The target is a bacterial CsbD family protein.

Target sequence: MNWDQIEGRWKQMRGHVKREWGRLTDDDLDEIEGQQEKLVGLVQEAYGVKREEADRQVRNWFDRL

Starting antibody Fv, with heavy (H:) and light (L:) chains each numbered sequentially: VH: EVKLVESGGGLVKPGGSLKLSCTASGIILSKFSLSWVRQIPEKRLEWVASILRLGRIKYPDSVKGRFTISRDNVRNILYLQMSSLRSEDTALYYCARNRQFDYWGQGTLVTVSS VL: DIVMTQAAFSNPVTLGTSASISCRSTKSLLDSDGTNNLYWYLQKPGQSPQLLIYQVSNRYSGVPDRFSSSGSGTDFTLRISRVEAEDVGVYYCAQSSLAPYTFGGGTKLEIK

Computed backbone of the complex, before any changes:
Amino acid sequence: MNWDQIEGRWKQMRGHVKREWGRLTDDDLDEIEGQQEKLVGLVQEAYGVKREEADRQVRNWFDRL
Amino acid sequence: EVKLVESGGGLVKPGGSLKLSCTASGIILSKFSLSWVRQIPEKRLEWVASILRLGRIKYPDSVKGRFTISRDNVRNILYLQMSSLRSEDTALYYCARNRQFDYWGQGTLVTVSS
Amino acid sequence: DIVMTQAAFSNPVTLGTSASISCRSTKSLLDSDGTNNLYWYLQKPGQSPQLLIYQVSNRYSGVPDRFSSSGSGTDFTLRISRVEAEDVGVYYCAQSSLAPYTFGGGTKLEIK
């Protein structure tokens, strides 16, 4: 699966993201719209982690799909 | 203590413009999604604009192209710029926090009348 | 647009008894994660709305446990056990499942 496919199926995929990162709000999920950079940014902000760590978490989640 | 206070309402003629402000204390507005919701007297509530945490903006068709929501993160103020006002825009305008509208201001009245 | 429908008045109730307020939506509010994006608000006379219940089953902070809500899909009910004088006002349901976010017309709680 690639990020274009996540974006195209965001309505189905946002539930998986919400289960992985429970601090993200429904508005955050609407804002993400399946875009990797927005997911990384909101994970960084919501969890107070450095961007490298947020990016690592997102890549690890993506690899498990 | 969280407090949201709307201001800038008043009487305006059809076709006119008005800018509403929502000042906040006790919270940092840039950390939340924010909305304007209006109430026509004795009638239902109507959502009119939202600005999300990263700056995505949403409007219903009834105000799209006429209203602009914005946020000044330095001054901690939410705005609603209204233009091309119509009589049906007459309402009490609230600012509200988050998608679930879990905090509301007191409202500012906008009257659009000849 | 999702239309939210409420009766304009509740059945009048005696203080200390229970009240029920119904809300219906024209489309299912059930999300893919199993939650219903249905919210309840109270607007007391002369005040702004205040959130009571979010996503059907969750009371907002500071809301007494005599407020509860049930339902799924398109039919929802707010229940107020042991109605108090401070509960007087207009009760709104709202959905945030699909923009534009929409509110019911409000149900006025009447006390005998």

All structures and changes in binding here are predictions, not measurements.

Problem: How does H:L52Y/L:S97D, in CDR-H2 and CDR-L3, compare with the starting design?

Solution: It is strongly favored by the calculation and becomes the running best. H:Leu52 lay against the target's Asp27 and Glu31 (target residues carry no prefix), while the larger H:Tyr52 lies against Asp30 and Glu31. L:Asp97 forms a salt bridge with Lys11, where serine had no steady partner. Either mutation could account for the gain.

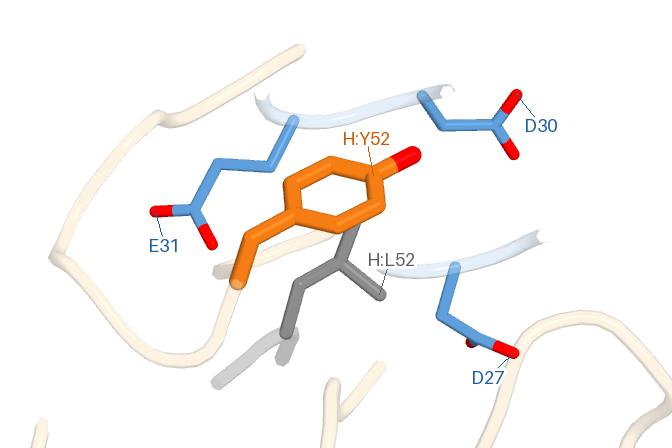
H:L52Y beside Asp27, Asp30 and Glu31, with the old side chain gray, the new one orange and target residues blue. In every panel, a dashed line is a polar contact in that particular model; the text follows the consensus of the predictions, so the two can differ.

Problem: What follows from H:I57T/L:D31E, in CDR-H2 and CDR-L1?

Solution: The calculation disfavors it. L:Asp31 formed a salt bridge with Arg14, but the longer glutamate only grazes Lys11, so keeping the charge does not keep the pairing. Neither residue at H:57 holds a steady contact, although nearby H:Arg53 loses its bridge to Glu45.

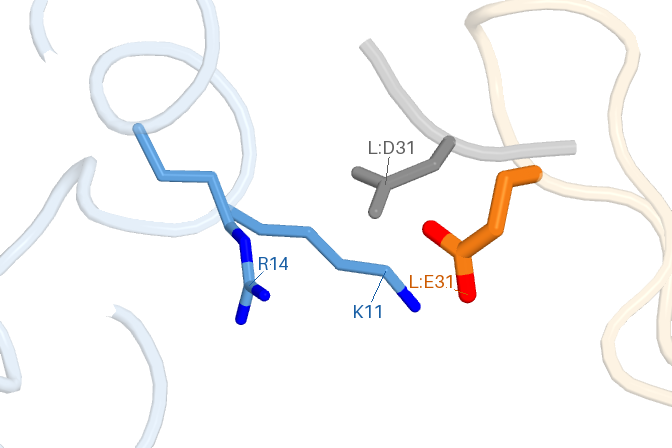
L:D31E with Lys11 and Arg14.

Problem: How does H:R53D/H:N98Y/L:D97W fare?

Solution: This variant is strongly disfavored, and no reliable binding mode emerges. H:Arg53 paired with Asp28 and Glu45, which would probably repel an aspartate. Tryptophan cannot replace the L:Asp97 bridge to Lys11, and tyrosine adds bulk near Asp27. Any of these could contribute.

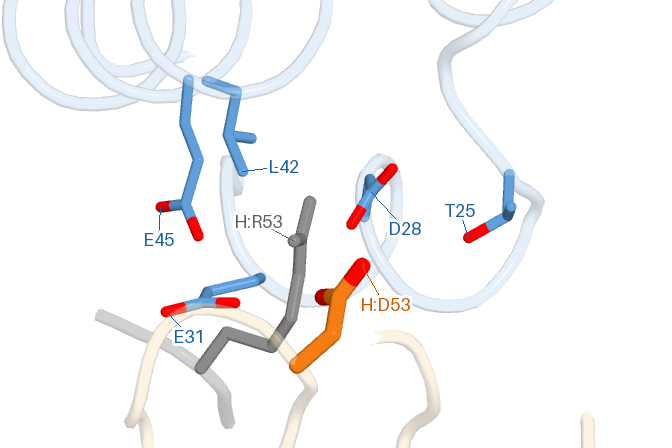
H:R53D with Asp28, Glu31, Leu42 and Glu45.

Problem: What does H:R53H do on its own?

Solution: The calculation is essentially indifferent, and H:Arg53 stays. Histidine gives up the salt bridges to Asp28 and Glu45, but hydrogen-bonds to Glu45, rests against it and keeps the backbone bond to Glu31. A full positive charge seems dispensable here.

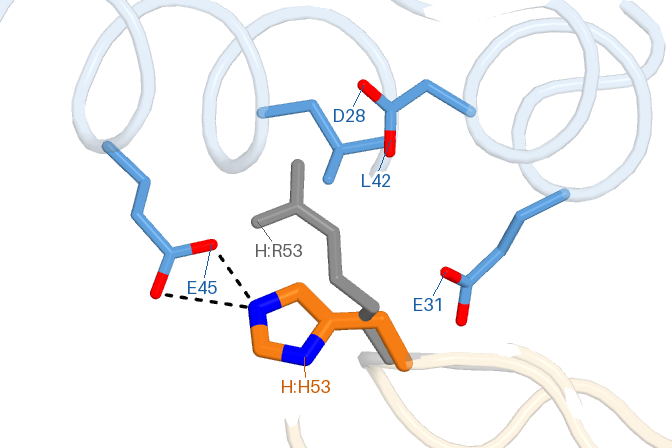
H:R53H with Asp28, Glu31, Leu42 and Glu45.

Problem: Where does H:R99K/L:L30P/L:D31E, in CDR-H3 and CDR-L1, lead?

Solution: It is disfavored by the calculation. The forked tip of H:Arg99 bridged both Asp26 and Asp30, whereas lysine bridges only Asp30. L:Glu31 again fails to pair with Arg14, and proline loses the slight touch of L:Leu30 on Lys11. These losses cannot be weighed separately.

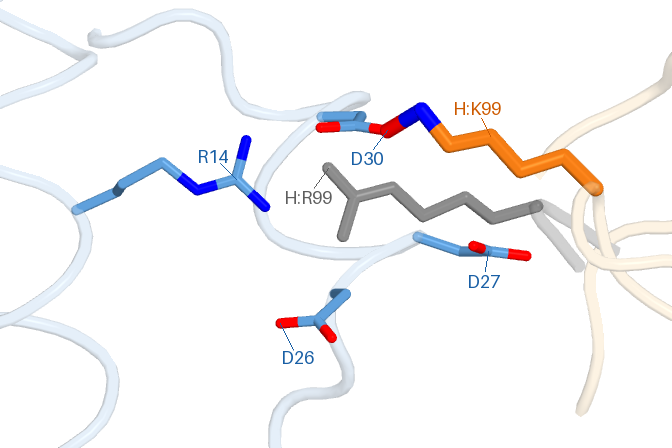
H:R99K with Arg14, Asp26, Asp27 and Asp30.

Problem: What is the effect of H:R56S, in CDR-H2?

Solution: The calculation favors it, making it the running best. Arginine reached out to Glu33 and Gln35. Serine gives up both, keeps the backbone bond to Glu31, and hydrogen-bonds to the side chains of Glu31 and Lys38. A short hydroxyl group apparently suits this spot better than a long, charged arm.

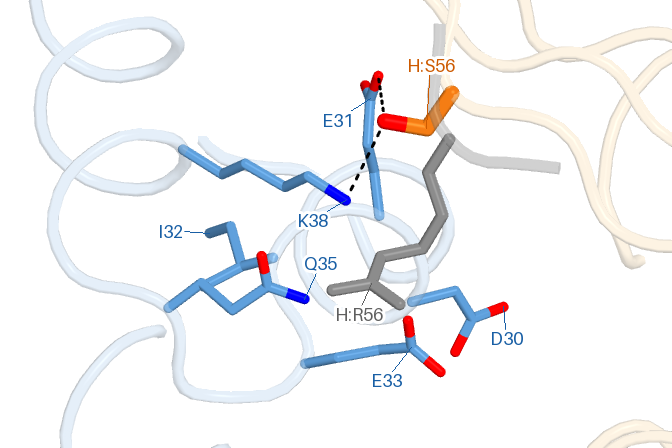
H:R56S with Glu31, Glu33, Gln35 and Lys38.

Problem: How is H:S33E, in CDR-H1, received?

Solution: It is heavily disfavored. Serine hydrogen-bonded to Asp27. Glutamate loses that bond and brings a negative charge close to both Asp27 and Asp30, making repulsion the likely cause.

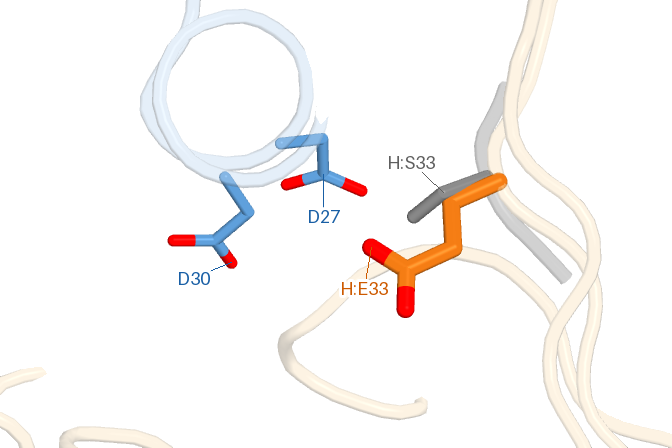
H:S33E with Asp27 and Asp30.

Problem: What happens with H:S56L?

Solution: The calculation disfavors this variant. Leucine keeps the backbone bond to Glu31 and leans on Glu31 and Glu33, but its hydrocarbon side chain cannot make serine's hydrogen bonds to Glu31 and Lys38. Those bonds seem worth more than the added packing.

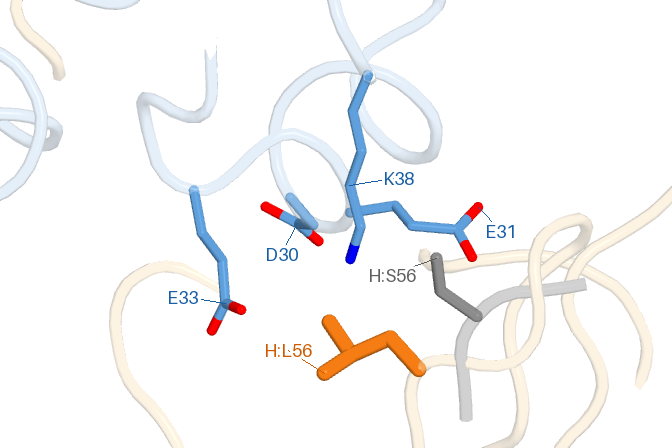
H:S56L with Glu31, Glu33 and Lys38.

Problem: How does H:S56D/H:K58F/H:N98Y compare?

Solution: It is strongly disfavored, leaving the complex too uncertain to assign contacts. Aspartate would put an acid next to Glu31, and phenylalanine removes the H:Lys58 bridge to Glu33 and its bond to the Asp30 backbone. H:Tyr98 has now accompanied this result twice, though always with other mutations.

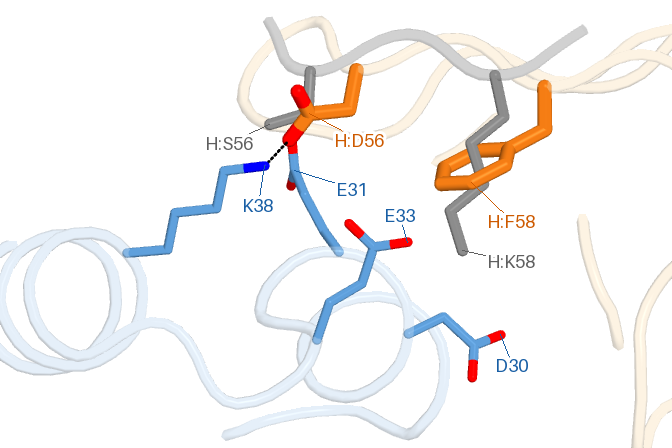
H:S56D/H:K58F with Asp30, Glu31, Glu33 and Lys38.

Problem: What comes of H:R53H/H:S56K?

Solution: The calculation disfavors it by a wide margin. Histidine again trades Asp28 for a hydrogen bond to Glu45. Lysine bridges to Glu33, as H:Arg56 did, but loses serine's side-chain bonds to Glu31 and Lys38. Since H:R53H was neutral earlier, lysine is the likelier cause, although the two may interact.

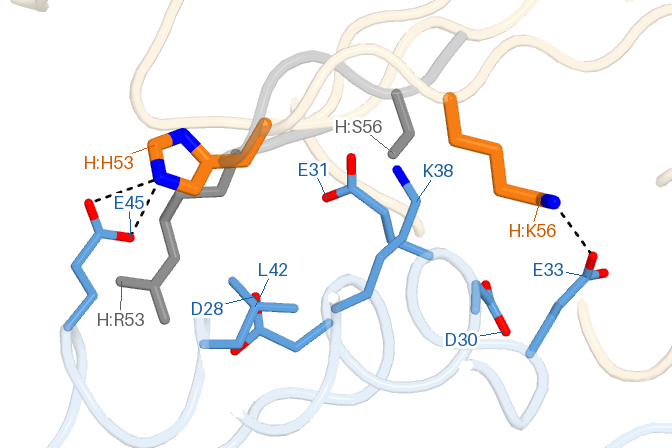
H:R53H/H:S56K with Asp28, Glu31, Glu33, Lys38 and Glu45.

Problem: What does H:S33A/L:S32Y/L:L98M bring?

Solution: This combination is favored and becomes the running best. H:Ala33 still nestles against Asp27, without serine's hydrogen bond. In CDR-L1, tyrosine exchanges bonds to the Lys11 and Gly15 backbone for packing against Lys11, and keeps contact with Gln12. L:Met98, like the leucine before it, has no steady partner. The ring's broader surface may help, but no mutation is isolated.

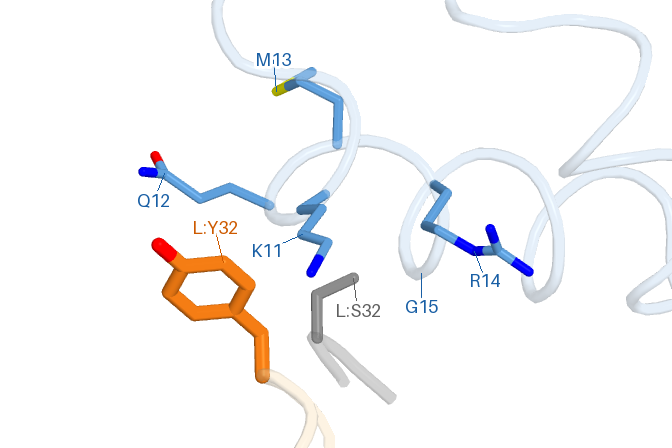
L:S32Y with Lys11, Gln12 and Gly15.

Problem: How does the design respond to H:R53Y/H:G55L/L:Y101L?

Solution: The variant is strongly disfavored, with no dependable placement on the target. Tyrosine cannot form the H:Arg53 salt bridge to Asp28. H:Gly55 bonded to Glu31 through its backbone, and a leucine might crowd or distort that loop. L:Tyr101 only brushed Asp30. The responsible mutation is unclear.

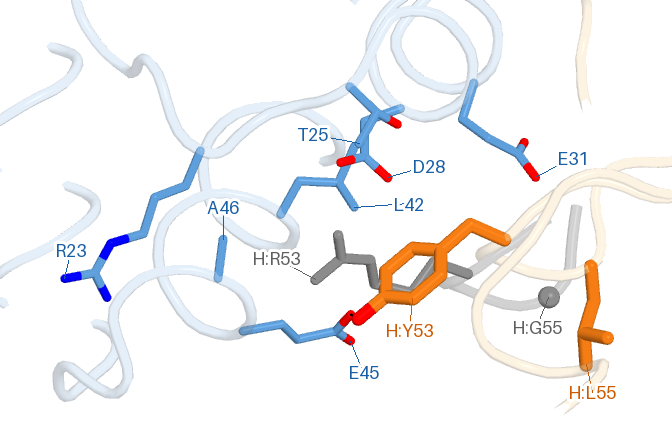
H:R53Y/H:G55L with Asp28, Glu31, Leu42 and Glu45.

Problem: What is the result of H:K58E/L:M98D?

Solution: It is disfavored by the calculation. H:Lys58 had been only just touching Asp30 and Glu33, and neither new residue makes a steady contact. Direct contacts explain little, but adding negative charge near this acidic surface is plausibly costly.

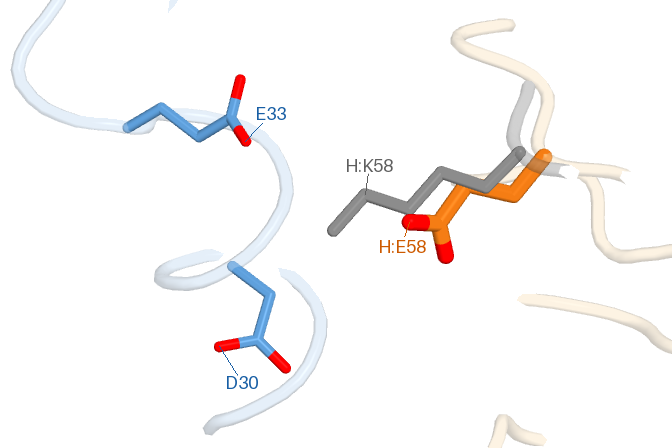
H:K58E with Asp30 and Glu33.

Problem: How does H:A33K/H:Y52H/H:S56Y perform?

Solution: The calculation strongly disfavors it. H:Lys33 gains a bridge to Asp30 and H:His52 a hydrogen bond to Asp28, but H:Tyr56 merely rests on Glu31 and Lys38, where serine hydrogen-bonded. The antibody shifts, and H:Arg53 loses its backbone bond to Glu31. Added bulk at H:33 and H:56 may be displacing the loops.

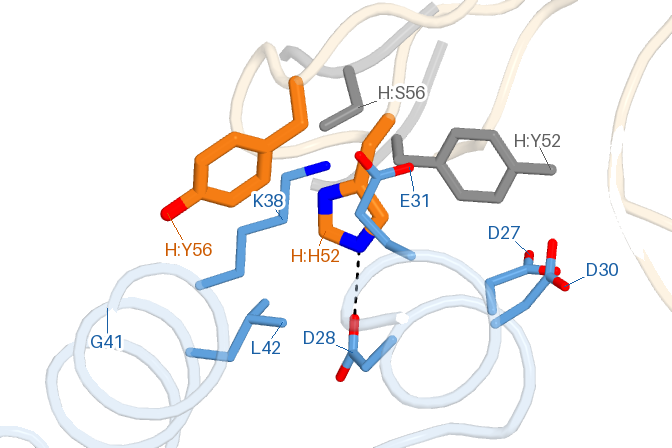
H:Y52H/H:S56Y with Asp27, Asp28, Glu31 and Lys38.

Problem: What about L:D31Q/L:V56A/L:A99G, one in each light-chain CDR?

Solution: Favored by the calculation, it becomes the running best. None of these positions contacts the target steadily before or after, as L:Asp31 had already lost Arg14. Elsewhere, H:Asn98 settles against Asp27 and L:Met98 against Asp30. The gain may be indirect, arising from subtle loop adjustments or one fewer negative charge.

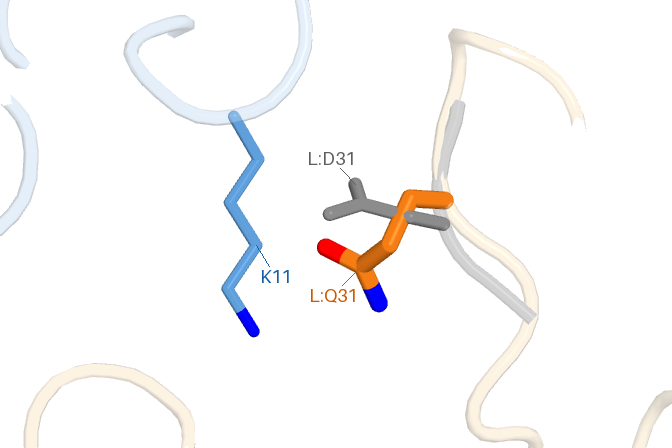
L:D31Q with Lys11.

Problem: How does H:Y52H/H:R53F/H:N98K turn out?

Solution: It is heavily disfavored, and the antibody binds in a different modelled orientation. H:His52 leaves Asp30 and bonds to Asp28. H:Phe53 lies against Gly41, Leu42 and Glu45, but lacks arginine's bridge to Asp28 and backbone bond to Glu31. H:Lys98 leaves Asp27 and only skims Thr25. The new contacts apparently cannot make up for the old arrangement.

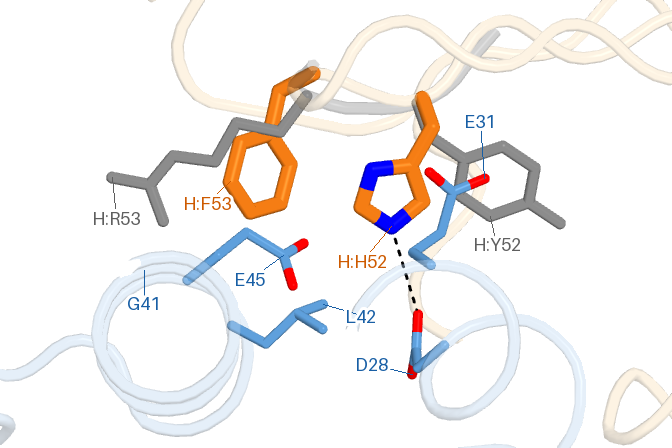
H:Y52H/H:R53F with Asp28, Glu31, Gly41, Leu42 and Glu45, the old binder overlaid on the new pose.

The best design overall carries H:S33A/H:L52Y/H:R56S and L:D31Q/L:S32Y/L:V56A/L:S97D/L:L98M/L:A99G. The calculation strongly favors it over the start and is confident in its interface.

Final sequence: VH: EVKLVESGGGLVKPGGSLKLSCTASGIILSKFALSWVRQIPEKRLEWVASIYRLGSIKYPDSVKGRFTISRDNVRNILYLQMSSLRSEDTALYYCARNRQFDYWGQGTLVTVSS VL: DIVMTQAAFSNPVTLGTSASISCRSTKSLLQYDGTNNLYWYLQKPGQSPQLLIYQASNRYSGVPDRFSSSGSGTDFTLRISRVEAEDVGVYYCAQSDMGPYTFGGGTKLEIK

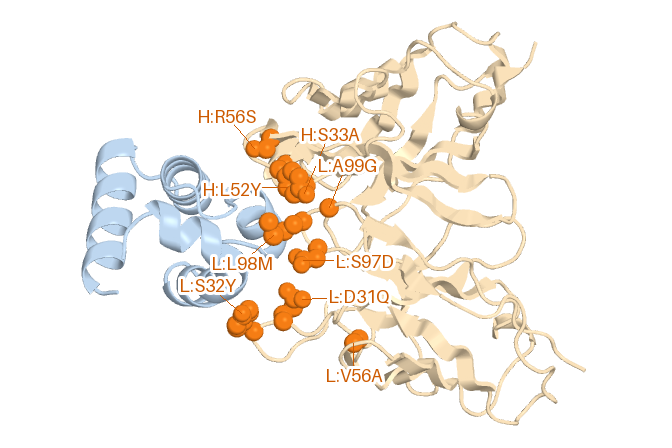
The final complex, with the target pale blue, the binder pale orange and the side chains that differ from the start as orange spheres.

The predictions favor a CDR-H2 loop that grips Glu31 through the backbone of H:53 to H:56. The preferred loop has H:Tyr52 against Asp30 and Glu31, H:Leu54 against Lys38, Gly41 and Leu42, glycine at H:55, and a small serine at H:56 bonding to Glu31 and Lys38. Positive side chains meet the surrounding acids: H:Arg53 at Asp28 (histidine was tolerated as a lone mutation), H:Lys58 at Glu33 and H:Arg99 at Asp30. Small, uncharged H:Ala33 and H:Asn98 sit against Asp27. On the light chain, L:Asp97 pairs with Lys11, L:Tyr32 covers Lys11 and Gln12, and L:Met98 packs against Trp10, Asp30 and Glu33.

The predictions argue against an acid at H:33 and against long or bulky side chains at H:56, even ones that add a salt bridge. With less certainty, since the mutations came in groups, they also discourage acids in CDR-H2, aromatic rings of the phenylalanine or tyrosine kind at H:53, and larger residues at H:55 and H:98.